The target was an HTH domain-containing protein from Macrococcus.

Target sequence: MQQSIDFTKDNLKMSQEHANVLNLIKNNPKRYITRAEIVKALNKDMTYYRRLNNIINDLVTDFRLPIGSSSNLSRKGYFYCENEADFRHAEQTLISRIEGFENRLSVLRDIKSKALSK

Starting nanobody, numbered sequentially along its chain: QVQLQESGGGLVQAGGSLRLSCAAAGRTSSIFAMGWFRQAPGKEREFVGTMILSVGVTYYADSVKGRFIISRDNAKNTVYLQMNSLKPEDTAVYYCAASEEGSLSVSGYKYWGQGTQVTVSS

Predicted complex (target, then binder):
């Protein structure tokens, strides 16, 4: 169940930094923009990657903006969802990551069980 | 300093449409978002919708989603509220408001117009 944005809350503020990242993704004429391209456009270096990931998360979870990502070799990067196919693509990327993490956790638990039973 | 002037209110029958305009004057470069609020008699002022000007992103209250559309004329520093499929419960004074510095919270809307009456008859 998706919750509507509550504009009465005092912490609903989009910084200029968030708006700049959003502009690069939403108004990009190439449709896809990679993490490296965003960092370069903002005149930042590799230390910015963690901050950028947090900004993207904020834009989706706090501001409810439909930003997806693509792992396709020829279309890698972030994009702004405009149609049903875009949403399916964004969802599938996240689903694949979740399944990968679930598998890794399952294996780790098996390793733990065998190691500690001895 | 920013001045906001609404126009376009009036009387319309249920199911009808109306377009409100909000012209901004003054130091408009400081505006982050322009939005619409409404107040019915005996009720608190409520959020209708807003646009983040630099990116064109819009947000709407659930009660108006799919019926109201915010748009902007970049050349005129003007934001519009197209109201379609109007219902009697949309009757209210509609206020244009502007926010600075990234705030989308109601308390962050620093500038307000005088309001324009919209009346939807059954």
């Amino acid at each position: 169940m998706q919750q509507s944005i509550d504009f009465t809350k005092d912490n609903l503020k989009m910084s200029q930094e968030h708006a700049n990242v959003l502009n690069l993704i939403k108004n990009n004429p190439k449709r896809y923009i990679t993490r490296a391209e965003i960092v370069k456009a903002l005149n930042k270096d590799m230390t910015y990657y963690r901050r950028l990931n947090n900004i993207i998360n904020d834009l989706v979870t706090d501001f409810r903006l439909p930003i997806g990502s693509s792992s396709n070799l020829s279309r890698k990067g972030y994009f702004y969802c405009e149609n049903e196919a875009d949403f399916r693509h964004a969802e599938q990327t996240l689903i694949s990551r979740i399944e990968g993490f679930e598998n890794r956790l399952s294996v780790l638990r098996d390793i733990k069980s065998k190691a500690l039973s001895k | 300093q920013v001045q906001l002037q609404e126009s376009g209110g009036g009387l319309v029958q249920a199911g009808g449409s109306l377009r409100l305009s909000c012209a901004a004057a003054g130091r408009t470069s400081s505006i982050f978002a322009m939005g619409w609020f409404r107040q019915a008699p005996g009720k608190e002022r409520e959020f209708v919708g807003t646009m983040i000007l630099s990116v064109g992103v819009t947000y709407y209250a659930d009660s108006v989603k799919g019926r109201f559309i915010i748009s902007r004329d970049n050349a005129k520093n003007t934001v519009y509220l197209q109201m379609n499929s109007l219902k009697p419960e949309d009757t209210a004074v509609y206020y244009c408001a502007a926010s600075e510095e990234g705030s989308l919270s109601v308390s962050g809307y620093k500038y307000w117009g005088q309001g324009t009456q919209v009346t939807v008859s059954s």

All structures and binding effects described here were computed predictions, not laboratory measurements.

## Step 1: Phe32Asn

The binder's Phe32, in CDR1, rested against target Met14 and was changed to asparagine. Set against the starting design, the variant was predicted to bind far more weakly. No reliable complex emerged, perhaps because a small polar amide could not replace an aromatic ring against methionine.

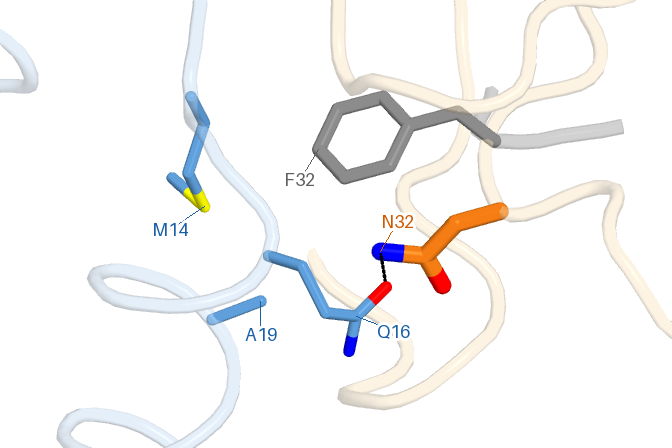
Phe32Asn, with the old side chain in gray, the new one in orange, and target Met14, Gln16 and Ala19 in blue. Only one of the repeated predictions is pictured each time, with dashes for its possible hydrogen bonds; only those that persist from model to model count as bonds in the text.

## Step 2: Val55Ala

Alanine replaced CDR2's Val55, which touched target Leu22 and Asn23 and hydrogen-bonded through its backbone to target Lys26. What this produced was much weaker predicted binding. The binder could not be placed with confidence; removing two methyl groups probably left too little side chain to reach the target helix.

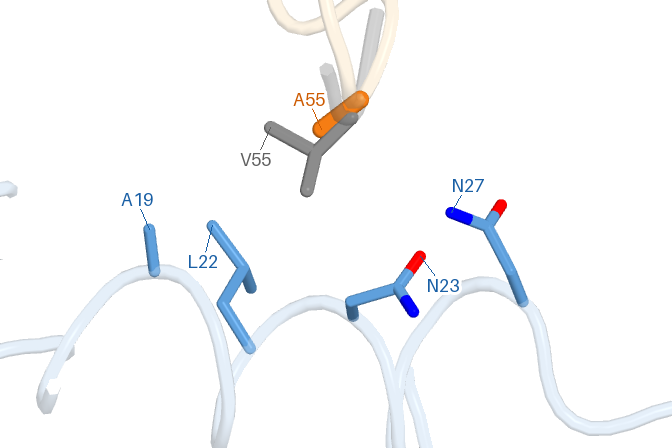
Val55Ala overlaid on the earlier pose, with target Leu22, Asn23 and Asn27.

## Step 3: Leu104Phe

Leu104 in CDR3 sat among target Phe7, Leu12 and Phe63, sharing a backbone hydrogen bond with Leu12. For the modelled complex, changing it to phenylalanine was strongly affinity-reducing. No trustworthy pose remained, suggesting that this hydrophobic site was selective about shape and poorly suited to a rigid ring.

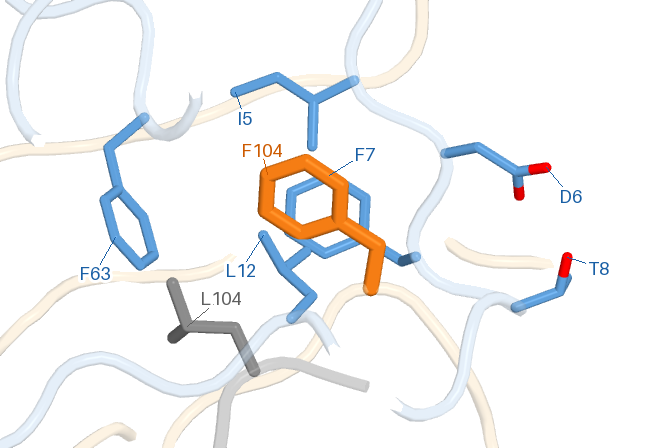
Leu104Phe overlaid on the earlier pose, with target Ile5, Phe7, Leu12 and Phe63.

## Step 4: Tyr59Ser

Serine replaced CDR2's Tyr59, which contacted target Ile5, Phe7 and Phe63 and hydrogen-bonded to the Phe63 backbone. The prediction classed this mutant as sharply affinity-reducing. Its contacts were uncertain, but serine was presumably too short to supply either the packing or the hydrogen bond.

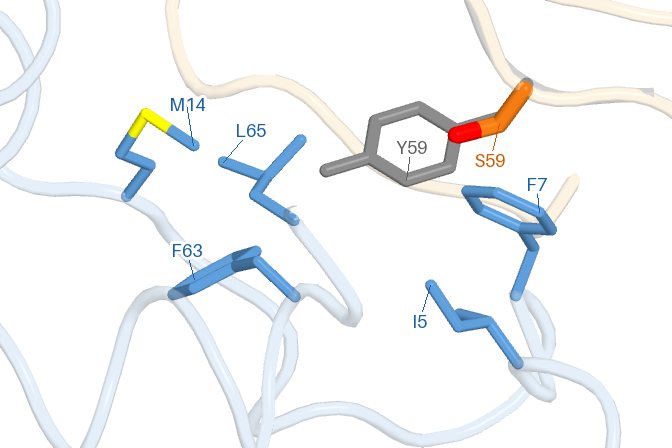
Tyr59Ser overlaid on the earlier pose, with target Ile5, Phe7 and Phe63.

## Step 5: Gly102Thr

Gly102 in CDR3, joined to target Met14 by a hydrogen bond between backbones, became threonine. What this did, basically, was reduce predicted binding severely. There was no convincing complex to inspect. A branched side chain may have crowded the target or disfavored the loop conformation that glycine allowed.

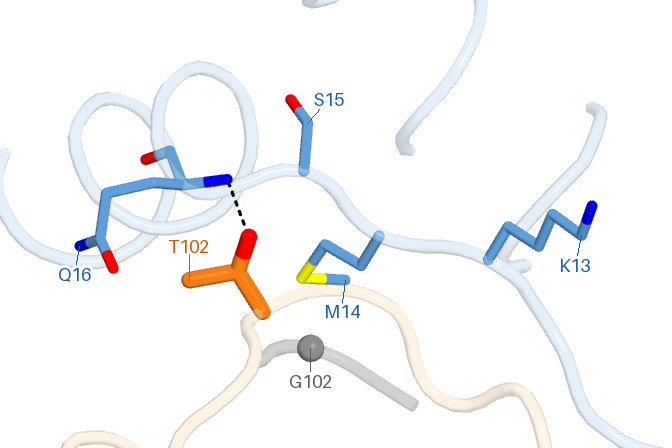
Gly102Thr beside target Lys13, Met14, Ser15 and Gln16.

## Step 6: Val57Tyr

Tyrosine replaced CDR2's Val57, which lay against target Lys26 and Leu65. Compared with the current lead, still the starting design, the variant was expected to bind far more weakly. Its placement was unresolved, possibly because the ring needed more room than valine had occupied.

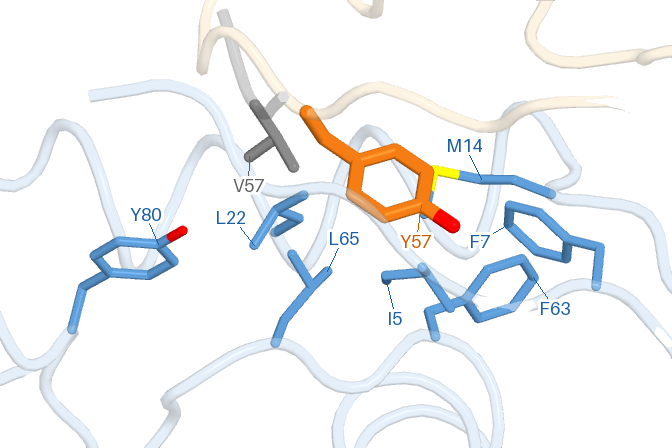
Val57Tyr with target Leu22, Phe63, Leu65 and Tyr80.

## Step 7: Val106Tyr

Val106 in CDR3 touched target Phe7, and their backbones shared a hydrogen bond. What tyrosine produced here was tighter predicted binding, and the variant became the current lead.

Tyr106 kept the backbone bond and leaned on target Thr8 instead. Binder Tyr59 traded target Ile5 for Leu65, while binder Ser105 gained contact with target Asn11 and lost hydrogen bonds to the backbones of target Lys9 and Leu12. The ring's broad surface against Thr8 plausibly helped, though these rearrangements may also have contributed.

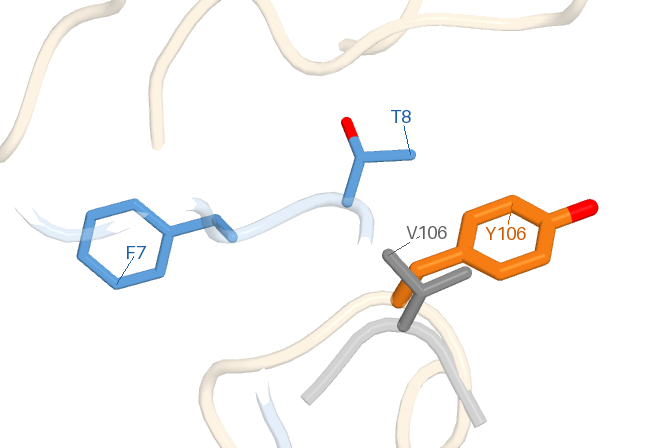
Val106Tyr beside target Phe7 and Thr8.

## Step 8: Tyr59Leu

Binder Tyr59, now against target Phe7 and Leu65 and still bonded to the Phe63 backbone, became leucine. For the modelled complex, this was an affinity-reducing edit.

Leu59 kept only the Leu65 contact, and the pose shifted. Among other changes, binder Ser54 gained a hydrogen bond to target Gln16, while binder Val55 and Val57 lost their contacts with target Lys26. Hydrophobicity alone seemed insufficient without tyrosine's reach and hydrogen-bond donor.

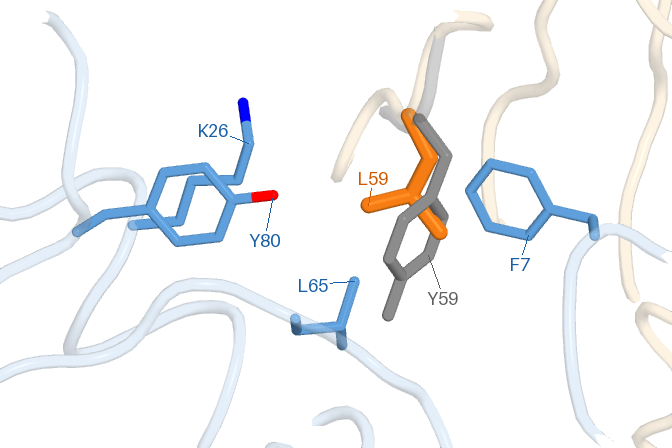
Tyr59Leu, with the earlier binder overlaid on the new pose, near target Phe7, Lys26 and Leu65.

## Step 9: Leu104Phe

Phenylalanine again replaced binder Leu104, this time with Tyr106 present. The leucine had retained its contacts with target Phe7, Leu12 and Phe63. The mutant's predicted classification was strongly affinity-reducing. Once more no dependable pose appeared, so the nearby edit had apparently not made the site more welcoming to a ring.

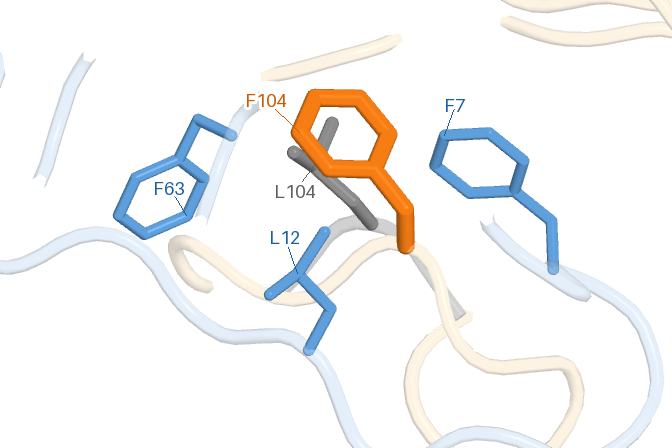
Leu104Phe overlaid on the earlier pose, with target Phe7, Leu12 and Phe63.

## Step 10: Tyr106Arg

Arginine replaced binder Tyr106, which rested on target Thr8 and shared a backbone bond with target Phe7. What this did was reduce predicted binding relative to the current lead. Arg106 preserved the bond but lost Thr8, while binder Tyr59 regained target Ile5. A flexible, charged side chain probably covered Thr8 less well than a flat ring.

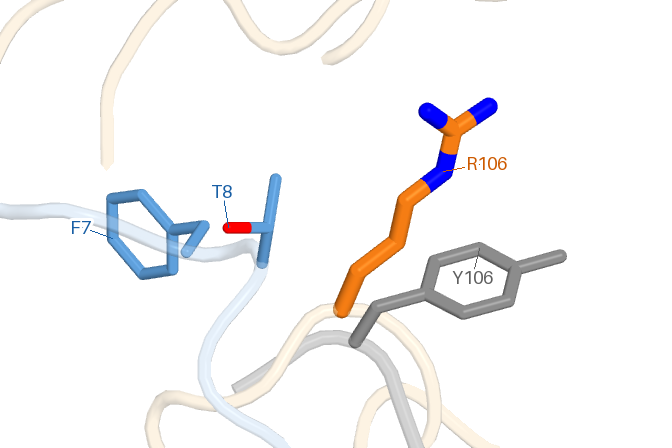
Tyr106Arg beside target Phe7 and Thr8.

## Step 11: Ser103Leu

Ser103 in CDR3, which only grazed target Leu12 and Lys13, became leucine. Versus the current lead, the variant was predicted to bind much more weakly. It had no reliable pose, and serine's sparse contacts did not explain the loss. The added bulk may have disturbed the loop between two backbone-bonded neighbors.

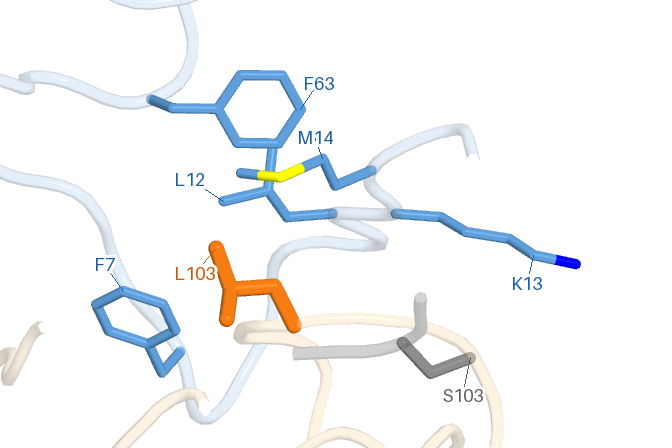
Ser103Leu overlaid on the earlier pose, with target Leu12, Lys13 and Met14.

## Step 12: Ser54Tyr

Tyrosine replaced CDR2's Ser54, whose backbone hydrogen-bonded to target Asn27. The edit produced tighter computed binding and was carried forward with Tyr106 in the current lead.

Tyr54 lay across target Ala19, Asn20 and Asn23 and hydrogen-bonded to Asn20. Binder Ile52 and Val57 picked up target Met14 and Leu22, respectively, and the backbone bond of binder Val55 moved from target Lys26 to Asn27. Tyrosine likely suited this partly polar helix face by offering both surface and hydrogen bonding.

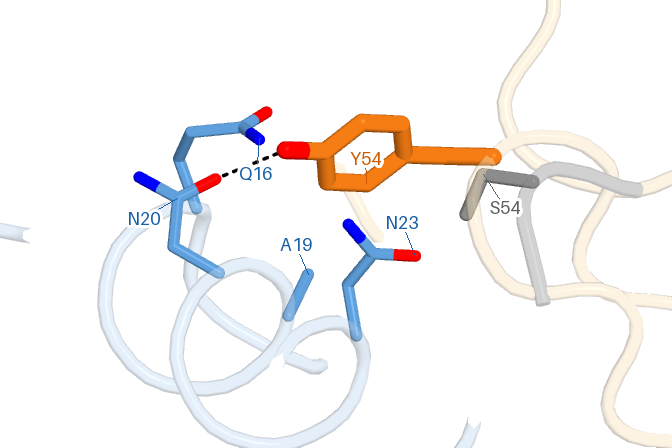
Ser54Tyr with target Gln16, Ala19, Asn20 and Asn23.

## Step 13: Tyr54Leu

Binder Tyr54, spanning target Ala19, Asn20 and Asn23, became leucine. For the binder in complex with the target, this was predicted to lower affinity. Leu54 still touched Ala19 and Asn23 but lost both packing and hydrogen bonding with Asn20, a likely cause of the decline. Binder Val57 also exchanged target Leu22 for Leu65, and binder Val55 recovered its bond to target Lys26.

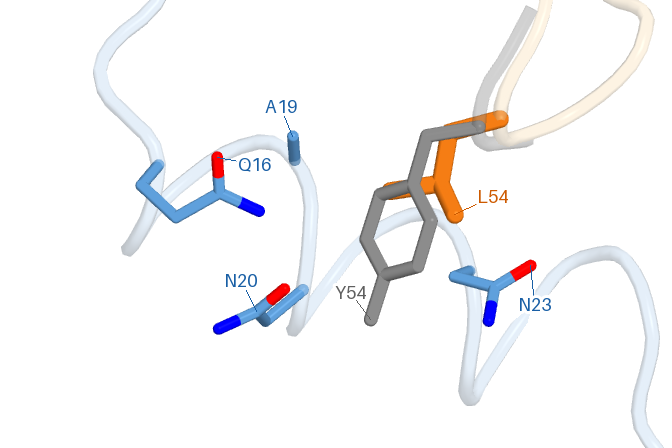
Tyr54Leu with target Gln16, Ala19, Asn20 and Asn23.

## Step 14: Tyr59Trp

Tryptophan replaced binder Tyr59, which contacted target Phe7 and Leu65 and bonded to the Phe63 backbone. The prediction classed the mutant as roughly affinity-neutral, and the current lead kept tyrosine.

Trp59 reproduced all three interactions, suggesting that either aromatic hydrogen-bond donor could serve where serine and leucine had not. Binder Tyr54 gained hydrogen bonds to target Gln16 and the backbones of Ala19 and Asn20, without evident benefit.

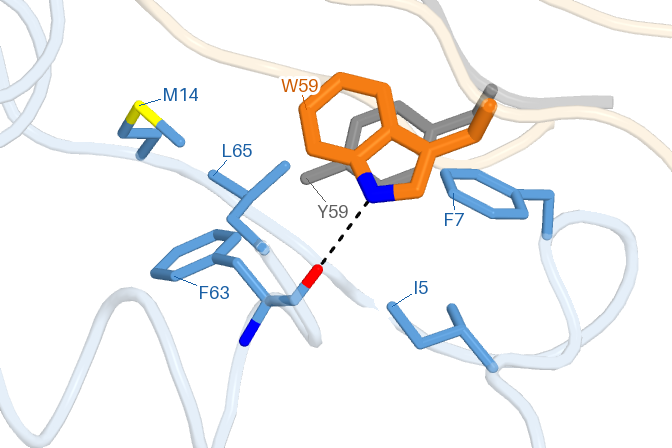
Tyr59Trp with target Phe7, Phe63 and Leu65.

## Step 15: Tyr54Glu

Binder Tyr54, lying along the target helix and bonded to its Asn20, became glutamate. What this did, basically, was cut predicted binding drastically. No credible arrangement was found. Glutamate lacked the ring's broad surface, and partly burying its charge may have added a cost that serine and leucine avoided.

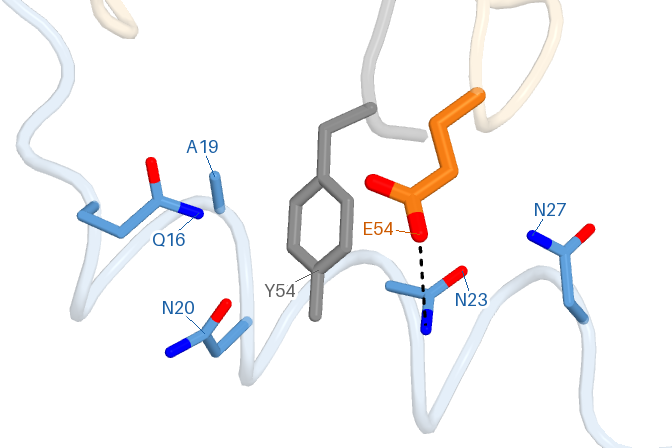
Tyr54Glu with target Ala19, Asn20, Asn23 and Asn27.

## Step 16: Val55Thr

Threonine replaced binder Val55, which touched target Leu22 and Asn23 and bonded through its backbone to target Asn27. Against the current lead, the variant was expected to bind far more weakly. Its pose was uncertain. Since threonine resembles valine in shape, this result and Val55Ala together suggested a need for both bulk and nonpolar character.

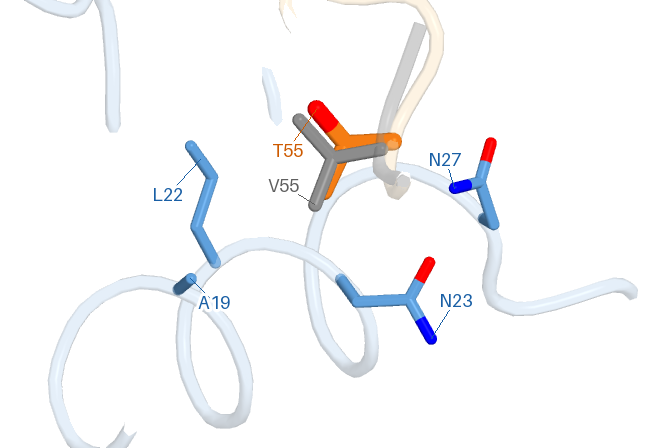
Val55Thr overlaid on the earlier pose, with target Leu22, Asn23 and Asn27.

## The final design

The best design combined Val106Tyr and Ser54Tyr. It was predicted to bind far better than the starting nanobody, with moderate confidence in the modelled interface.

Final sequence: QVQLQESGGGLVQAGGSLRLSCAAAGRTSSIFAMGWFRQAPGKEREFVGTMILYVGVTYYADSVKGRFIISRDNAKNTVYLQMNSLKPEDTAVYYCAASEEGSLSYSGYKYWGQGTQVTVSS

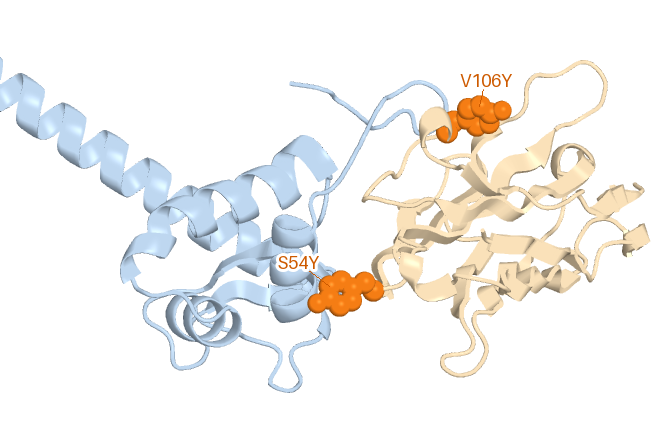
The final complex, with the target in pale blue, the binder in pale orange, and the Ser54Tyr and Val106Tyr side chains as orange spheres.

## What this target wanted

In the binder's CDR2, the predictions favored tyrosine at 54 against target Ala19, Asn20 and Asn23, and compact, nonpolar valines at 55 and 57 around target Leu22. At 59 they favored tyrosine or tryptophan, each able to touch target Phe7 and Leu65 while bonding to the Phe63 backbone.

In CDR3, they favored glycine at 102, leucine at 104 and tyrosine at 106, whose backbones paired with target Met14, Leu12 and Phe7, respectively, together with a small serine at 103. Binder Phe32 and Ile52 covered target Met14. Binder Phe47 met target Phe7, and binder Glu101 formed a salt bridge with target Lys13, although positions 47, 52 and 101 were never varied.

The predictions disfavored extra bulk at binder positions 57, 102, 103 and 104, a smaller or more polar residue at 55, and loss of the aromatic rings at 32, 54, 59 and 106, including the charged replacements tried at 54 and 106.